# Fitting a minibinder to a Bifidobacterium DUF3310 protein

The surface in question was a helical face of a DUF3310 domain-containing protein from Bifidobacterium, where aromatic and aliphatic side chains sat among charged ones. A 73-residue minibinder covered it with helix 3, part of helix 1 and a loop.

Target sequence: MSDNVNHPKHYENGPFECVELTRLLSFDWGNVVKYCYRWQSKNGVEDLRKAFWYAKDATMRGMQFYCDLDCDGPHARPLLEHLAEIDWAGLSDVWKALAFGPRQKVLTVLVRKIAELENEKDGE

Starting binder: NELSEEEIEELVAYLKIAWEQFDQVNLGEITDEDLERIKRKAIKKGKPPSVSDLFLEIAKVAVAKKEAAEAAQ

Folding the sequences together gives this model.
């Protein structure tokens, strides 16, 4: 069923509360999602830089993605897929990498997006 | 707001070692020439770069080089 046909009051807040997704994830991966989810309404590209750092750290430490694999995976995946489908925050490639892996692809797509945004902003 | 040239050199040397340990993710390779260019750019701009800022600049160079090489094949 489609969402509200009028401009929803919660458009800027996203299709669901961010915490519904992040509570299903480990700390570092939850922070990756948090910063990616809200970057456009918060600190812009600076938040994507933070997301990259958390994803790098999680990857280096081998942090598990879900908080509880048996329970949280089936609930988190559909939320990530939905964010990818609607290109939430302009980051569909990030959401796809988070939903389907491999997780190191998240690093590549974040770096690419950050570079694009920073080149647009000014080379200075 | 200003790191001395020596402080930037020390930070870049540290990050080279960290990058080599991070290579398990295979974001791309960085040469000493790439690091020198990143270092000179940081010095010229006068910005006080953080560790994470410099690491991300290294990552940008590595990813761009890897993608350019793949496109040439």
């Amino acid at each position: 069923m489609s969402d509200n046909v009028n401009h929803p009051k919660h458009y800027e807040n996203g299709p669901f509360e961010c915490v519904e997704l992040t509570r299903l994830l480990s700390f570092d991966w939850g922070n990756v999602v948090k910063y990616c989810y809200r970057w456009q309404s918060k600190n812009g590209v600076e938040d994507l830089r933070k997301a990259f750092w958390y994803a790098k750290d999680a990857t280096m430490r081998g942090m598990q993605f879900y908080c509880d694999l048996d329970c949280d995976g089936p609930h988190a995946r559909p939320l990530l897929e939905h964010l990818a489908e609607i290109d939430w925050a302009g980051l569909s490639d990030v959401w796809k990498a988070l939903a389907f892996g491999p997780r190191q692809k998240v690093l590549t797509v974040l770096v690419r997006k950050i570079a694009e945004l920073e080149n647009e902003k000014d080379g200075e | 707001n200003e790191l001395s040239e020596e402080e930037i050199e020390e930070l870049v040397a540290y990050l080279k070692i960290a990058w080599e340990q991070f290579d398990q993710v295979n974001l791309g390779e960085i040469t000493d020439e790439d690091l020198e260019r990143i270092k000179r750019k940081a010095i010229k701009k006068g910005k006080p770069p953080s560790v994470s800022d410099l690491f991300l600049e290294i990552a940008k160079v590595a990813v761009a080089k890897k993608e350019a090489a793949e496109a040439a094949q």

Binder helix 3 lay across target F52, W53 and V111 and formed salt bridges with target R49, R112 and E118. Helix 1 and the loop after it reached target K56, M60 and L107. Every structure here, and every gain, loss or tie, was computed rather than measured. Each candidate added mutations to the best design so far, and only improvements were carried forward.

## The hydrophobic centre and its border

With L27K and L56E in the first candidate, the starting design was predicted to remain by far the better binder. Loop residue L27 had touched target L107 and T108, while L56 on helix 3 lay against target R49, F52 and I114. No reliable complex emerged afterwards, plausibly because burying charges in greasy sites is costly.

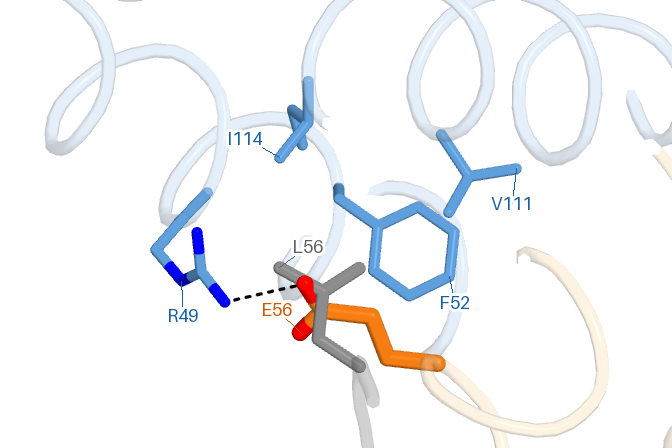
L56E, with the old side chain in gray, the new one in orange and target R49, F52, V111 and I114 in blue. The close-ups each come from a single predicted structure, whose polar contacts are dashed; only those that persist from model to model count as bonds in the text.

Predicted binding under Q24W and V63Q was roughly preserved, and neither was kept. On helix 1, W24 reached target M60, where Q24 had lacked a steady partner. On helix 3, Q63 retained valine's contact with target V111 and added R112. Binder Q21 gained a hydrogen bond to target K56, but binder F22 lost its contacts, so gains and losses may have cancelled.

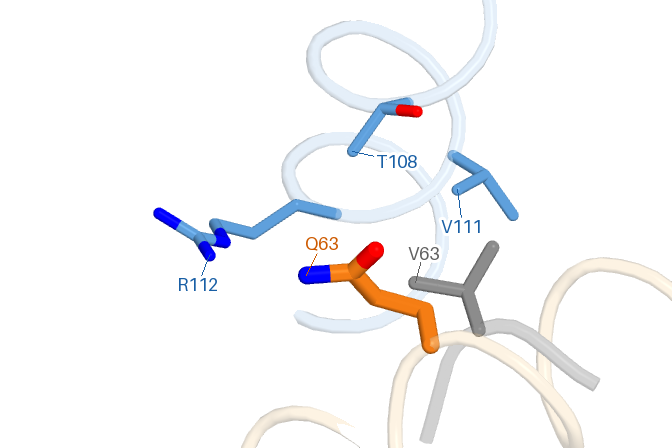
V63Q beside target T108, V111 and R112.

When P48L and F55E were introduced, predicted binding improved, and both were carried forward. Loop position 48 had no steady target contact either way. F55 on helix 3 had rested on target F52, W53 and K56, whereas E55 gave up the aromatic contacts and formed a salt bridge with that lysine. Charge pairing was a plausible explanation, though neither mutation was tested alone. Contacts also shifted elsewhere, with binder Q24 reaching target M60 and binder F22 disengaging.

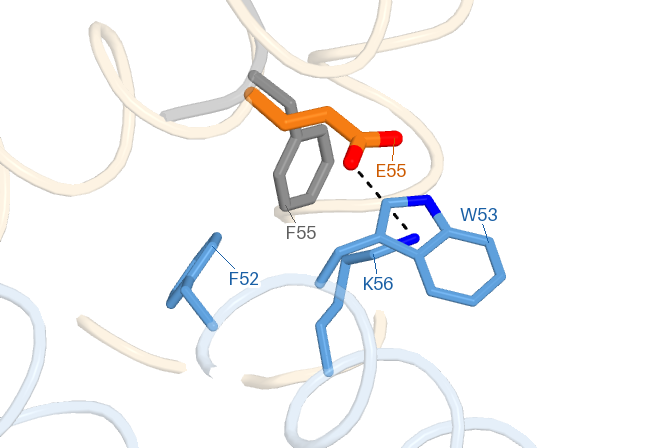
F55E beside target F52, W53 and K56.

The prediction for L27Q with V63M was much weaker binding. In the loop, Q27 lost leucine's contact with target L107 and only grazed T108. Binder M63 stayed on target V111 but traded T108 for R112, and helix 1 lost some packing. Removing a hydrophobic loop contact probably hurt, although the longer methionine could have contributed.

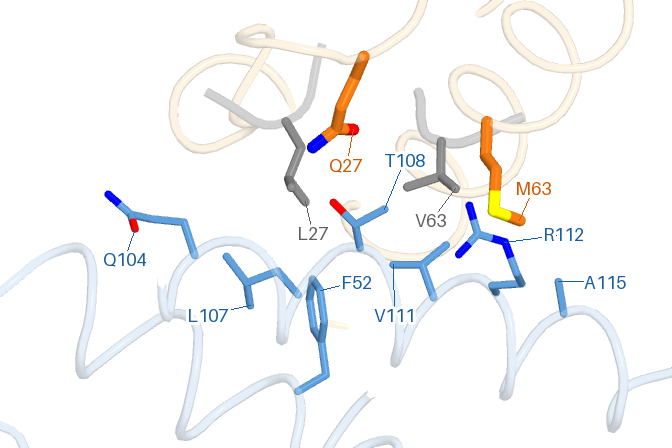
V63M and L27Q among target residues including L107, T108, V111 and R112.

## Along helix 3

With K60E applied, the best design so far was expected to stay far ahead. Binder K60 had stretched over target V111 and A115 to pair with E118, despite the nearby positive charge of target R49. Glutamate gave no dependable bound structure, presumably because it turned that salt bridge into repulsion.

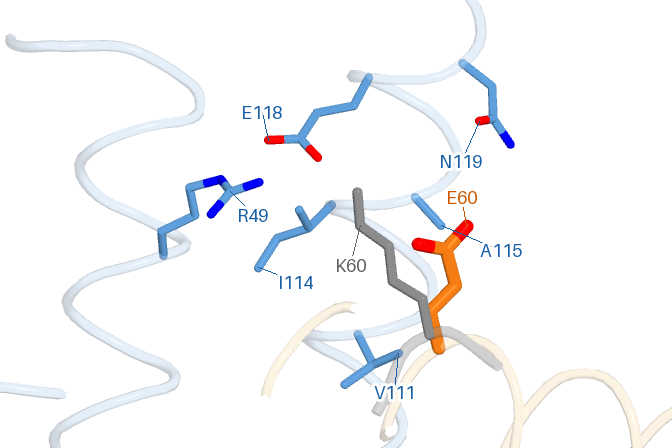
K60E near target R49, V111, A115 and E118.

Modelled binding under Q21F and K60N was severely impaired, and the binder could not be placed with confidence. Q21 on helix 1 had hydrogen-bonded to target K56 and touched M60. A phenylalanine side chain cannot make that bond, and asparagine lacks lysine's reach and charge, so either mutation could have been responsible.

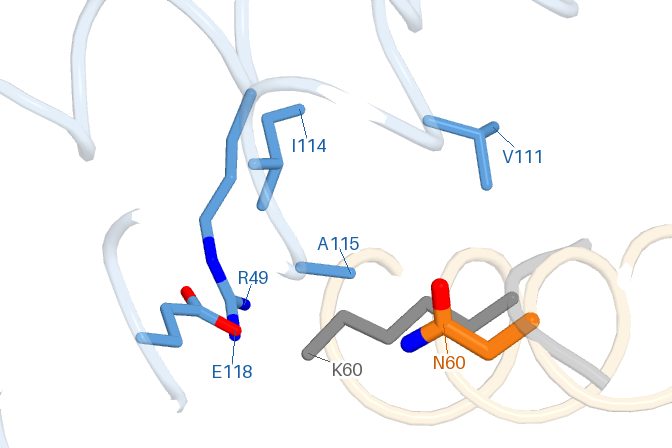
K60N near target R49, V111, A115 and E118.

When A59M went into the best design so far, predicted binding declined. The alanine had sat against target F52 and V111, and methionine kept both while adding L107. However, binder V25 lost target T59 and L107, and binder Q24 lost target M60. The larger side chain seemed to gain its contact by crowding helix 1 away.

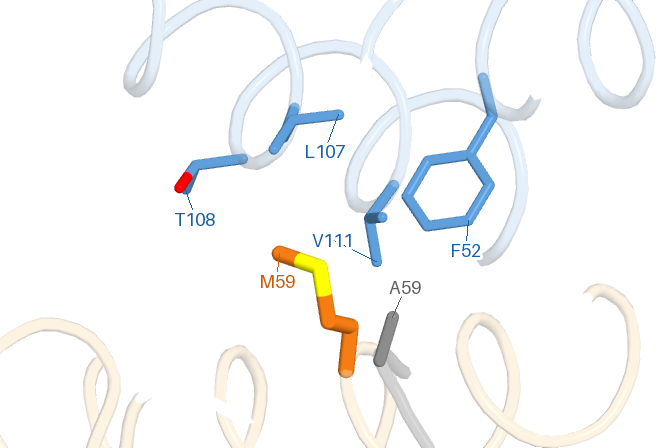
A59M among target F52, L107, T108 and V111.

The estimate for L56D with E67Y was a large loss of binding, with no trustworthy complex. Aspartate put a short, charged group where leucine had covered target F52 and I114, while tyrosine removed the charge that paired with target R112. Both candidates with an acid at binder position 56 fared badly, which suggested a hydrophobic requirement, although each carried a second mutation.

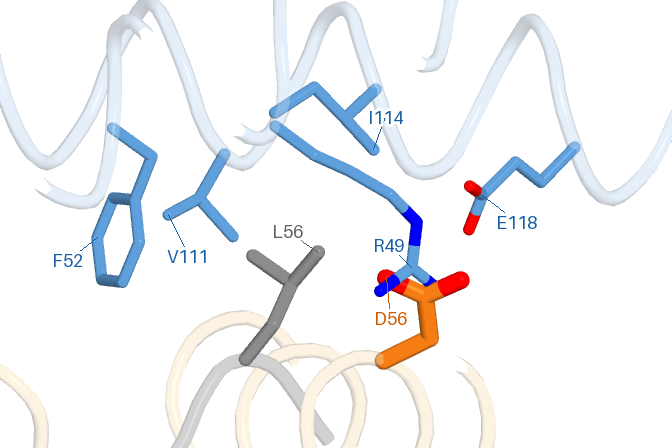
L56D, laid onto the earlier design's bound position, near target R49, F52, V111 and I114.

With E67D alone, the best design so far was predicted to be outperformed, and the mutation was kept. Both acids formed a salt bridge with target R112, so the contacts did not explain the gain. Perhaps the shorter side chain gave up less freedom on pairing.

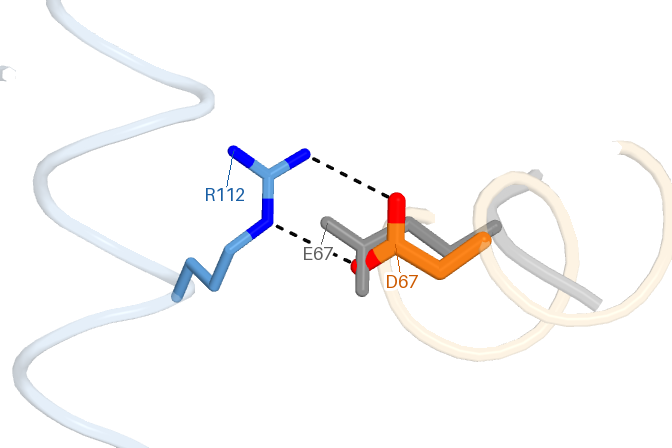
E67D beside target R112.

## Helix 1 and the aromatic patch

Computed binding under D23N was essentially preserved, and D23 stayed. Neither residue at this helix 1 position engaged the target steadily, which fitted the neutral result. Binder Q21 lost its contact with target M60 at no apparent cost.

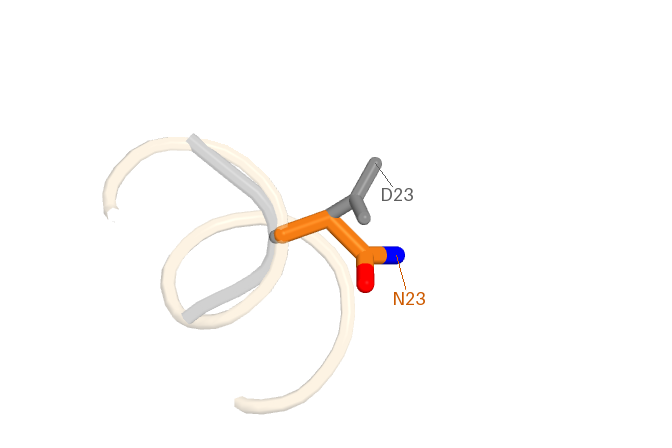
D23N, with no target residue close enough to be drawn.

When S52F and E57D were introduced on helix 3, predicted binding improved, and both were retained. Serine had only brushed target W53, but phenylalanine lay against target R49, F52 and W53, a patch well suited to a broad ring. Binder E57 had paired with target R49 while sitting near the like charge of target E118, and D57 did neither. Aromatic packing, reduced repulsion or both may have helped.

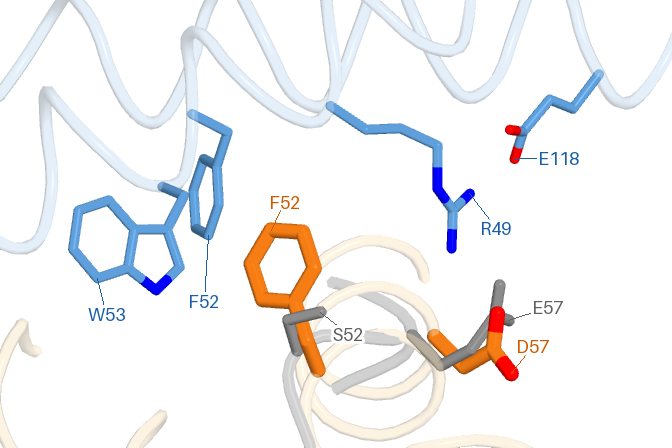
S52F and E57D with target R49, F52, W53 and E118.

The prediction for F52A with K66V was sharply weakened binding. Binder A52 kept only a glancing contact with target W53, and V66, further along helix 3, lost lysine's faint touch on target T108. The ring's more extensive contacts made it the likelier loss, though the pairing left that unproven.

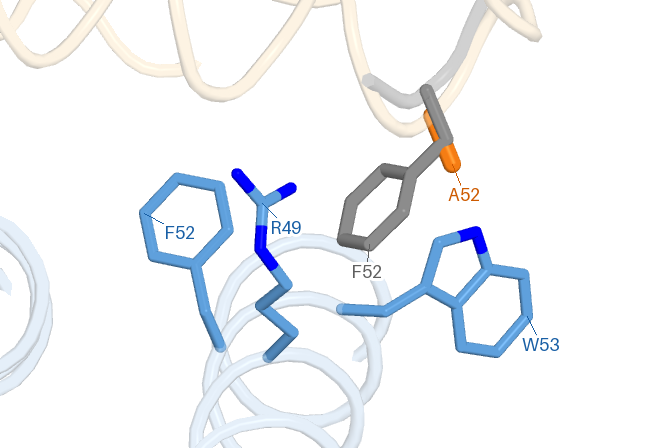
Binder mutation F52A beside target R49, F52 and W53.

## The charged rim

With R40Q and D53E in place, the best design so far was expected to remain the better binder. Position 40 on helix 2 had no steady target partner before or after. D53 on helix 3 had formed a salt bridge with target R49, which E53 scarcely contacted. This suggested that side-chain length mattered as well as charge, though an indirect effect of R40Q remained possible.

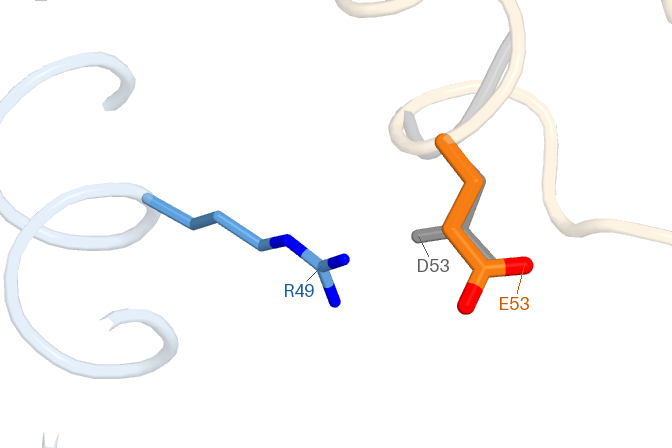
D53E beside target R49.

Predicted binding under K60R was impaired. Arginine kept the contacts with target V111 and A115 and the salt bridge to E118, and even added a hydrogen bond to target N119. Those contacts did not account for the decline, though the bulkier charged tip may have fitted less comfortably.

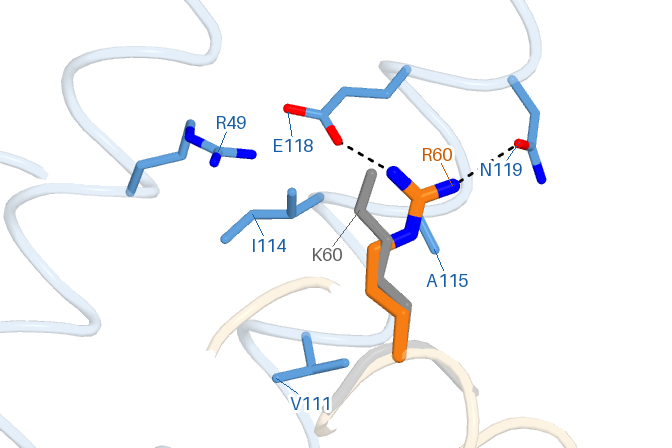
K60R near target V111, A115, E118 and N119.

When K60I and D67Q were introduced, modelled binding declined steeply. Binder I60 still touched target V111 and A115, and binder Q67 still touched target R112, but the salt bridges to target E118 and R112 were gone. Helix 1 also lost contacts. Packing alone apparently could not replace the charge pairs.

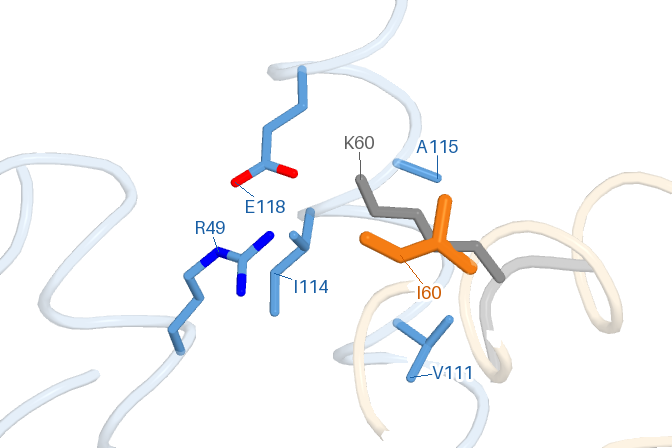
K60I near target R49, V111, A115 and E118.

## Where helix 1 meets the loop

The estimate for Q24I with V63A was far weaker binding, and no convincing bound arrangement was found. Binder Q24 had leaned on target M60, and binder V63 on target T108 and V111. Alanine may have left a gap, and branched isoleucine may have suited helix 1 poorly, but the effects could not be separated.

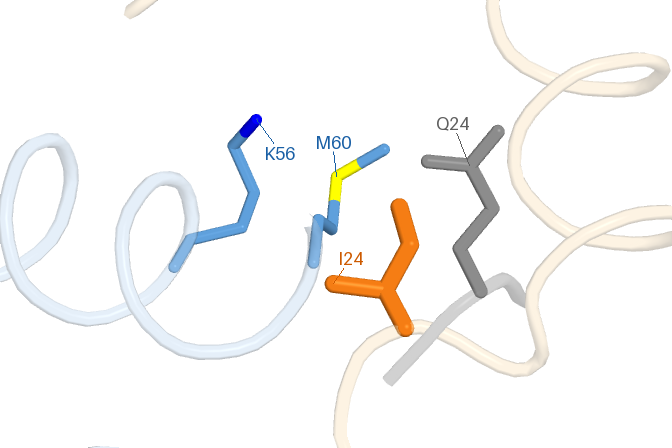
Q24I beside target K56 and M60.

With V25S and L27I applied, the best design so far was predicted to stay ahead. S25 on helix 1 kept the backbone hydrogen bond to target Q104 and the contact with K56, but lost valine's packing against target M60 and L107. Binder I27 touched target F52 and L107 just as leucine had, and binder Q21 lost its hydrogen bond. The small, polar serine looked the likelier cause.

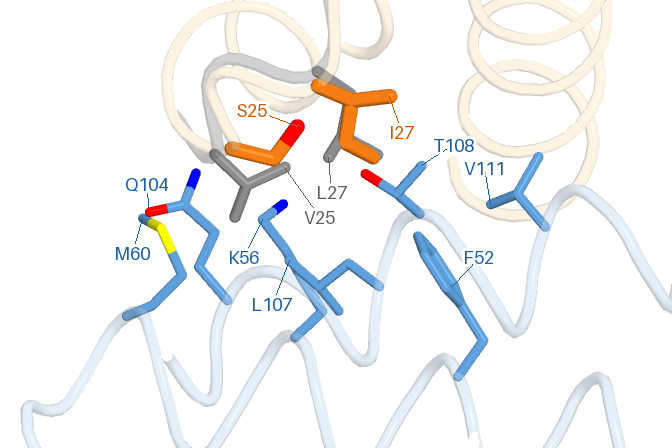
L27I and V25S among target residues including F52, K56, M60, Q104 and L107.

## The whole interface

The best design overall carried P48L, S52F, F55E, E57D and E67D. It was predicted to bind far better than the start, with a confidently modelled interface.

Final binder: NELSEEEIEELVAYLKIAWEQFDQVNLGEITDEDLERIKRKAIKKGKLPSVFDLELDIAKVAVAKKDAAEAAQ

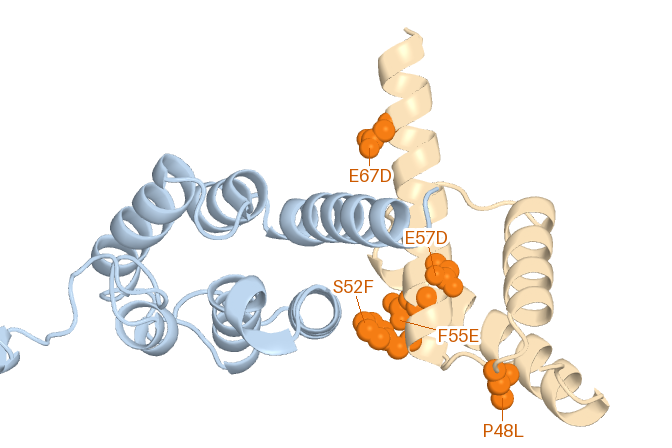
The final complex, with the target in pale blue, the binder in pale orange and side chains that differ from the start as orange spheres.

The predictions favored a closely fitted hydrophobic centre. On the binder, that meant an aromatic ring at 52 against target F52 and W53, leucine at 56, a small residue at 59, and nonpolar V25 and L27 over target L107. Binder V63 covered target T108 and V111, although glutamine was tolerated there alongside Q24W. Much of this evidence came from paired mutations, so individual roles remained inferences.

Around that centre, they favored complementary charges of suitable length: binder D53 for target R49, binder E55 for target K56, binder K60 for target E118 and binder D67 for target R112. The changes to avoid were polar or charged residues at binder positions 25, 27 and 56, extra bulk at 59, trimming 52 or 63 to alanine, and replacing K60, even with arginine.